A nanobody against the sulfur carrier protein ThiS

The starting design is a 124-residue nanobody that sits against the strands and adjoining loops of ThiS, a sulfur carrier protein from Akkermansia. All structures and binding effects described here are computed, and none has been measured in a laboratory.

Target sequence: MAAQNDIMLNGTPYELAEPCSVSRLLELLNMNGNPVVVEHNGAALLPQDFSQATVSPGDRVEIVSIVAGG

Starting design: QVQLVESGGGLVQPGGSLRLSCAASGFTLSSYLTGWFRQDPGKEREFVAALSPSGRLPAYADSVKGRFTISRDNAKNTLYLQMNNPKPEDTAVYYCARTKPGAISFGPENLAYWGQGTQVTVSS

Numbering is sequential along each chain, with no antibody scheme. The binder's CDR2 loop covers target Val37 to Glu39, Glu62 and Val64, and CDR1 also touches Val64. CDR3 rests on target Met31 and Ile63, and its backbone forms hydrogen bonds to target Asn10, Thr12 and Ser65. Each variant is made from the incumbent, the best design so far, and its edits carry forward only if it takes that place.

The first variant changes leucine 57 to isoleucine and proline 108 to threonine. Leu57, in CDR2, lies across target Val37, Val38, Glu39, Glu62 and Val64, while Pro108, in CDR3, has no steady contact. The variant is expected to bind about as well as the starting design, which stays. Ile57 misses target Val38, and binder Ser52 stops packing against target Glu62, apparently at little net cost.

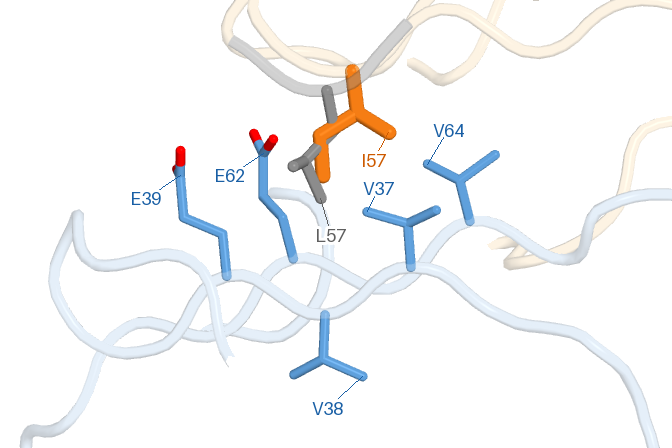
Leucine 57 to isoleucine, with the old side chain in gray, the new in orange, and target Val37, Val38, Glu39, Glu62 and Val64 in blue. The close-ups each come from a single predicted structure, whose polar contacts are dashed; the discussion ignores those that don't recur across predictions.

Changing leucine 57 to tryptophan offers the same patch a large aromatic ring. A much weaker binder is expected, and no reliable binding arrangement emerges. Since isoleucine is tolerated, the ring is probably too bulky.

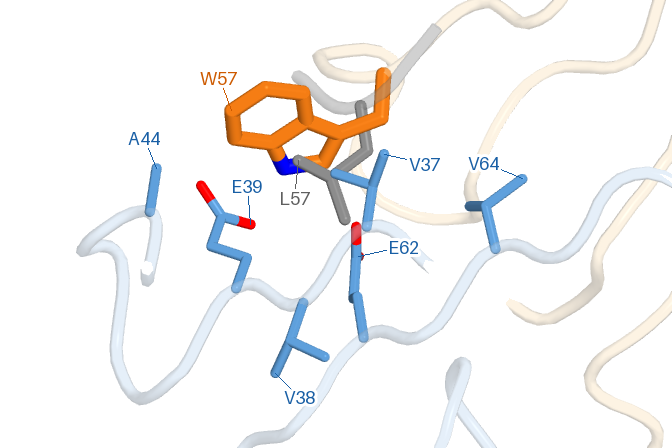
Leucine 57 to tryptophan, beside target Val37, Glu39, Glu62 and Val64.

Another CDR2 variant takes proline 53 to tyrosine and arginine 56 to glycine. Pro53 rests on target Asn10, and Arg56 forms a salt bridge with target Glu39. This is expected to be a far weaker binder, with no dependable placement. Losing the charge pair or loosening the loop could be responsible.

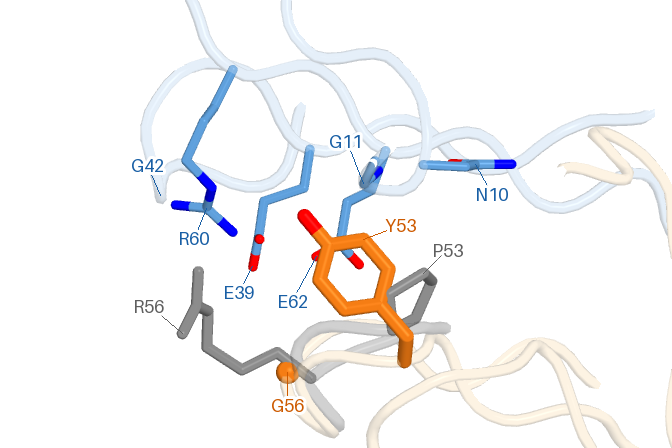
Proline 53 to tyrosine and arginine 56 to glycine, near target Asn10, Glu39, Arg60 and Glu62.

Next come proline 58 to aspartate and alanine 59 to leucine in CDR2, with alanine 103 to serine in CDR3. Pro58 has no steady partner, Ala59 grazes target Val64, and the Ala103 backbone bonds to target Asn10. The variant is expected to be a stronger binder and becomes the incumbent. Leu59 presses against target Val64 and Ser65, Asp58 brushes target Val37, and Ser103 keeps the backbone bond. Binder Phe106 gains a main-chain hydrogen bond with target Ser65. Fuller nonpolar coverage by leucine is a plausible cause, though the three edits cannot be separated.

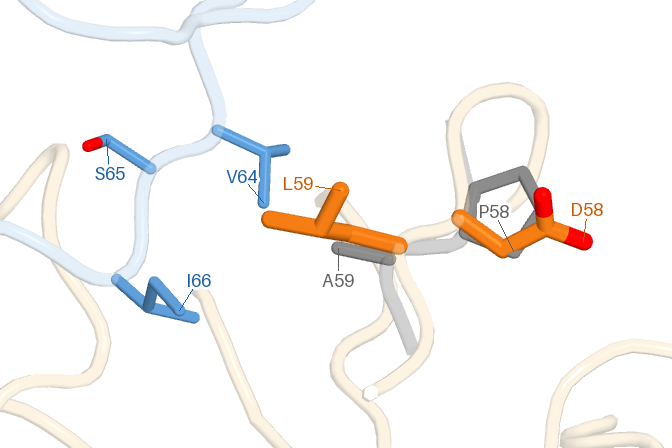
Alanine 59 to leucine and proline 58 to aspartate, with target Val64, Ser65 and Ile66.

Isoleucine 104 to tyrosine alters a CDR3 residue that now nestles among target Leu9, Leu29, Met31 and Ile63. The expectation is a weaker binder. Tyr104 keeps those neighbors and the main-chain bond with target Ser65, so the contacts do not explain the loss. A large ring with a polar tip may fit this greasy surface less well.

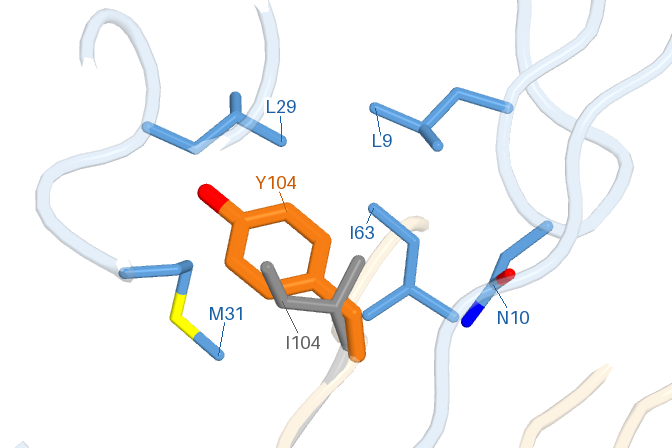
Isoleucine 104 to tyrosine, among target Leu9, Leu29, Met31 and Ile63.

One variant combines leucine 33 to arginine in CDR1, serine 54 to lysine in CDR2 and serine 103 to histidine. Leu33 touches target Val64, Ser54 bonds to target Glu62 through both backbone and side chain, and Ser103 bonds to target Asn10. It is expected to be a much weaker binder, and its position is uncertain. Placing a charge against valine may contribute, as may removing the serine hydroxyl from beside Glu62.

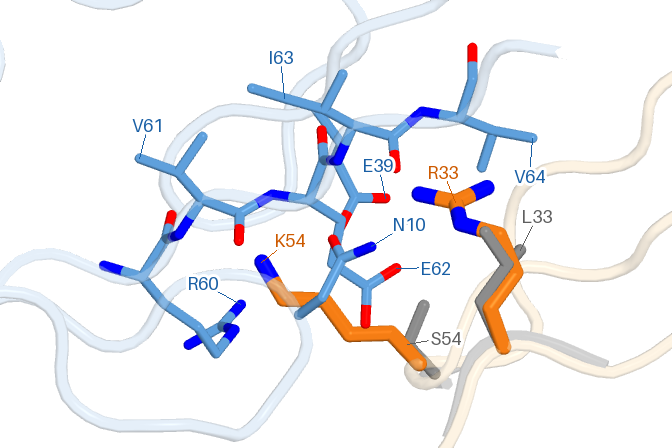
Leucine 33 to arginine and serine 54 to lysine, overlaid on the incumbent's pose near target Glu39, Glu62 and Val64.

Serine 54 to leucine is paired with glycine 102 to leucine in CDR3. The old residues form hydrogen bonds to target Glu62 and Thr12, respectively. The pair is expected to give a far weaker binder, with no settled orientation. Leucine's side chain cannot hydrogen-bond to a carboxylate, and the loop may also need glycine's flexibility.

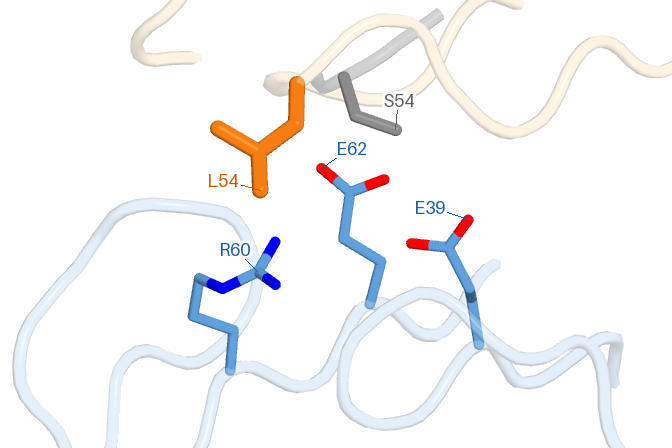
Serine 54 to leucine, beside target Glu39, Arg60 and Glu62.

Leucine 33 to arginine and leucine 59 to arginine replace two side chains that meet target Val64. A much weaker binder is expected here, and the complex cannot be modelled reliably. The likely difficulty is that a nonpolar surface offers nothing to repay stripping water from charged groups.

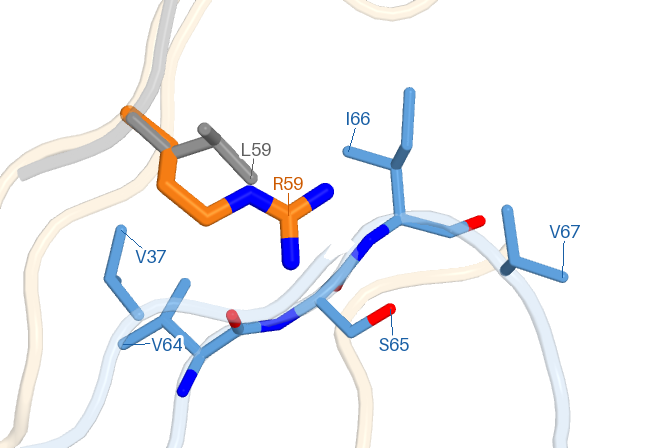
Leucine 59 to arginine, overlaid on the incumbent's pose near target Val37, Val64, Ser65 and Ile66.

The next edits are proline 53 to aspartate and, in CDR3, glycine 107 to methionine and glutamate 109 to valine. Pro53 now touches target Asn10 and Glu62, Gly107 skims target Ile66, and Glu109 leans on target Ala68. The result is expected to be a far weaker binder and finds no convincing fit. Repulsion between Asp53 and target Glu62 is one possible cause.

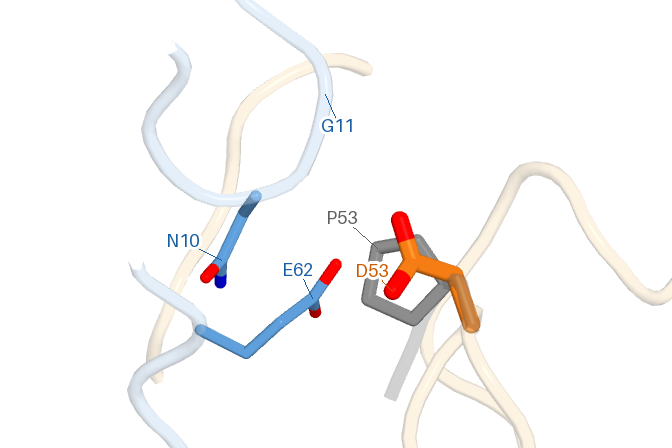
Proline 53 to aspartate, with target Asn10, Gly11 and Glu62.

Serine 52 to tyrosine changes a CDR2 residue that donates a hydrogen bond to target Glu62. This edit alone is expected to make a much weaker binder, leaving its placement unresolved. Tyrosine also has a hydroxyl, but its ring probably carries that group too far out and crowds the interface.

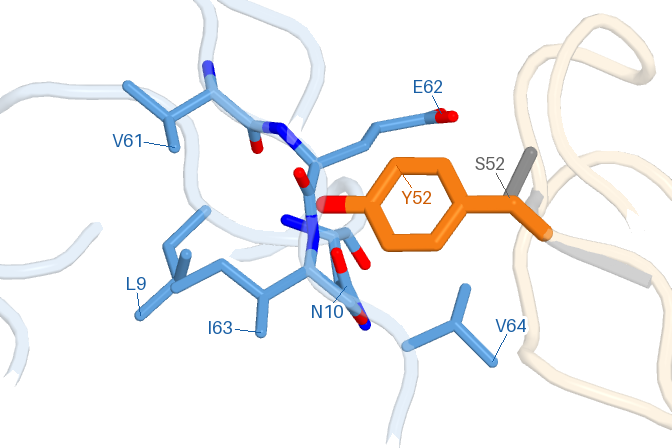
Serine 52 to tyrosine, overlaid on the incumbent's pose near target Asn10, Glu62 and Val64.

Three neighbors change together: serine 52 to lysine, proline 53 to valine and serine 54 to glycine. All three old residues contact target Glu62. The variant is expected to be a far weaker binder, without a trustworthy pose. A complementary charge seemingly cannot make up for two short hydrogen-bond donors and a rigid proline.

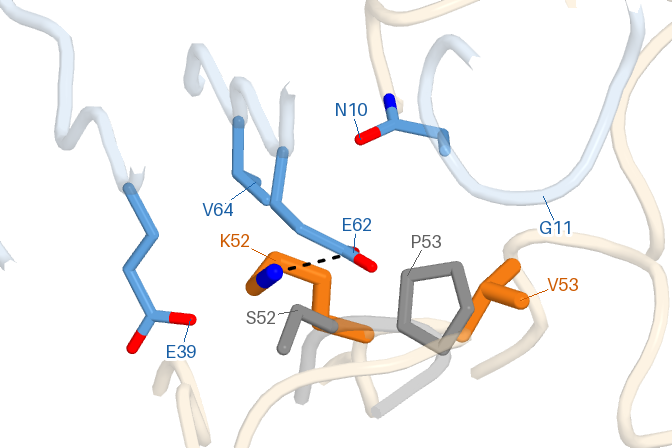
Serine 52 to lysine and proline 53 to valine, near target Asn10, Glu39, Glu62 and Val64.

Leucine 33 to isoleucine comes with proline 101 to glutamate in CDR3. Leu33 sits on target Val64, and Pro101 just reaches target Thr12. Together they are expected to yield a weaker binder. Ile33 still meets Val64, whereas Glu101 has no lasting contact. Either the altered branching or the loss of proline could matter.

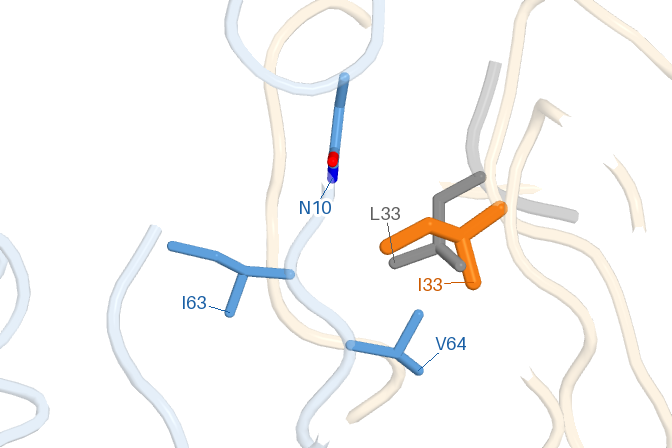
Leucine 33 to isoleucine, with target Asn10, Ile63 and Val64.

Serine 105 to valine replaces a CDR3 residue that touches target Ser65 and bonds to the backbone of target Val67. A stronger binder is expected, and this becomes the incumbent. Val105 gives up the hydrogen bond but lies against target Met31 and the stretch from Ser65 to Ala68. The broader nonpolar contact probably outweighs the lost bond.

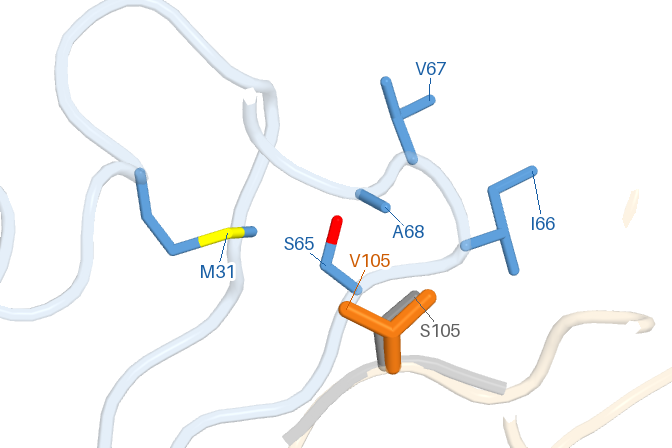
Serine 105 to valine, with target Met31 and Ser65 through Ala68.

Serine 103 to arginine changes a residue that contacts target Asn10 through its backbone. The variant is expected to be a weaker binder. That hydrogen bond survives, so the contacts leave the decline unexplained.

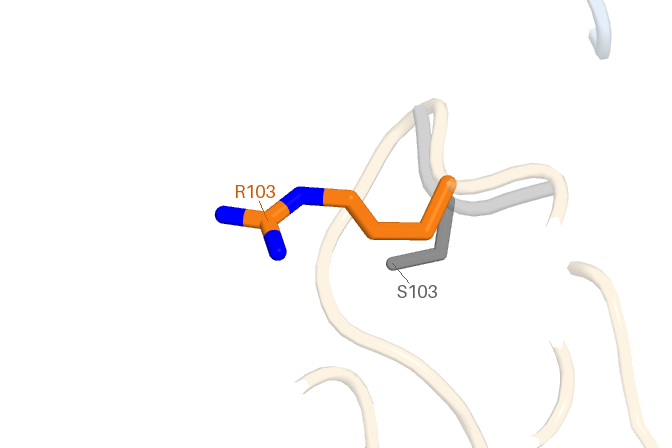
Serine 103 to arginine, with no target residue near enough to be drawn.

Serine 52 to histidine accompanies isoleucine 104 to leucine. Ser52 bonds to target Glu62, and Ile104 occupies the nonpolar patch around target Ile63. This combination is expected to be a much weaker binder, with no clear binding mode. Crowding at position 52 would agree with the tyrosine result, though Leu104 may contribute.

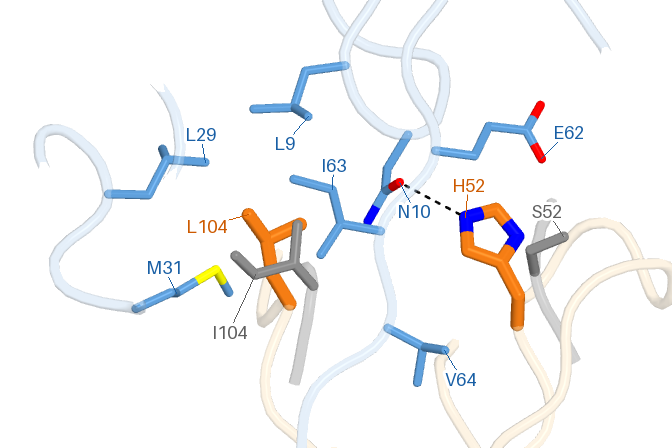
Isoleucine 104 to leucine and serine 52 to histidine, with target Leu9, Leu29, Met31, Glu62 and Ile63.

Another variant takes leucine 59 to serine and glycine 102 to arginine. Leu59 covers target Val64 and Ser65, and the Gly102 backbone bonds to target Thr12. The expectation is a far weaker binder, whose placement is doubtful. Serine would cover less of the valine, and arginine may disturb the loop.

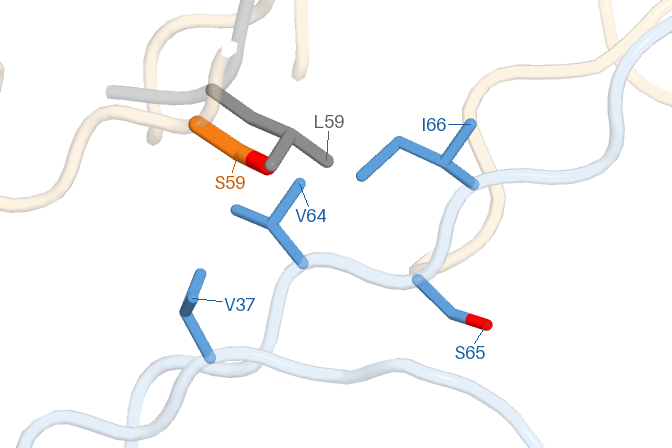
Leucine 59 to serine, near target Val37, Val64, Ser65 and Ile66.

Serine 54 to asparagine is joined by proline 101 to leucine. Ser54 bonds to target Glu62, while Pro101 lightly touches target Thr12. The variant is expected to be a stronger binder and takes over as incumbent. Asn54 keeps the backbone bond to Glu62, rests against it, and forms a new hydrogen bond to target Glu39. Leu101 settles on Thr12, and binder Leu59 reaches target Ile66. Meanwhile, binder Gly102 loses its bond to Thr12, and Val105 leaves target Ala68. The new polar link, the added packing or both may explain the gain.

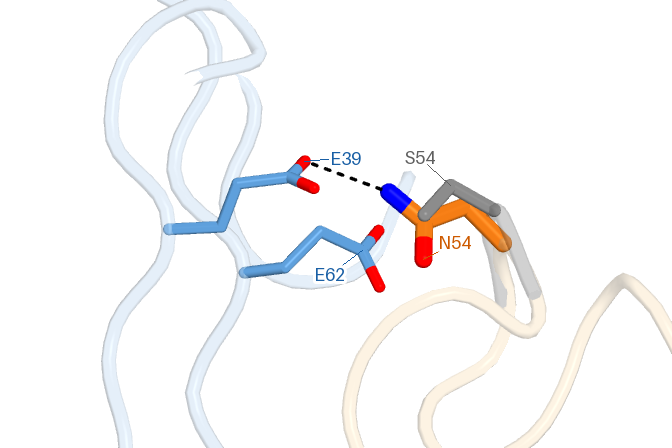
Serine 54 to asparagine, with target Glu39 and Glu62.

Leucine 57 to glutamate is tried with phenylalanine 106 to tyrosine. Leu57 spans the target's valines beside Glu39 and Glu62, and Phe106, in CDR3, pairs its backbone with target Ser65. A much weaker binder is expected. Tyr106 preserves the pairing, but Glu57 retains only target Val37 and Glu39. Lost packing and repulsion from Glu39 are the likely causes, although the edit is not tested alone.

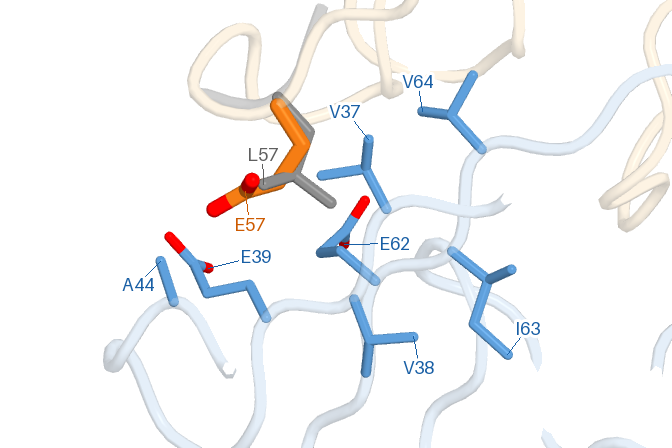
Leucine 57 to glutamate, beside target Val37, Val38, Glu39, Glu62 and Val64.

The best design overall carries Asn54, Asp58, Leu59, Leu101, Ser103 and Val105. It is expected to be a much stronger binder than the starting design, and its interface is modelled with confidence.

Final design: QVQLVESGGGLVQPGGSLRLSCAASGFTLSSYLTGWFRQDPGKEREFVAALSPNGRLDLYADSVKGRFTISRDNAKNTLYLQMNNPKPEDTAVYYCARTKLGSIVFGPENLAYWGQGTQVTVSS

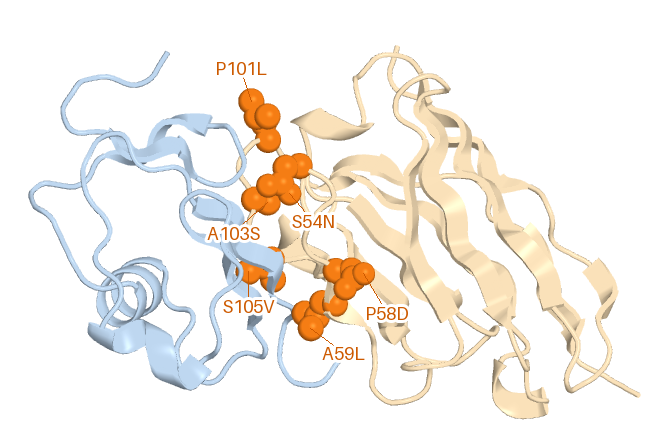
The whole final complex, with the target pale blue, the binder pale orange and the side chains that differ from the start as orange spheres.

The predictions favor medium-sized aliphatic side chains over this target's nonpolar surface. Binder Leu33, Leu57 and Leu59 gather around target Val64, framework Phe47 meets target Ile66, and Ile104 and Val105 cover the region around target Met31. The backbones of binder residues 104 and 106 pair with target Ser65, while Leu101 and Ser103 engage target Thr12 and Asn10. For the target's acidic Glu39 and Glu62, the favored partners are compact hydrogen-bond donors at binder positions 52 and 54, with Pro53 between them and Arg56 supplying a salt bridge.

Single edits argue against large aromatic rings at binder positions 52, 57 and 104, and against arginine at 103. Combined edits suggest, less directly, avoiding charges at 33, 57 and 59 and leaving Pro53 and Gly102 in place.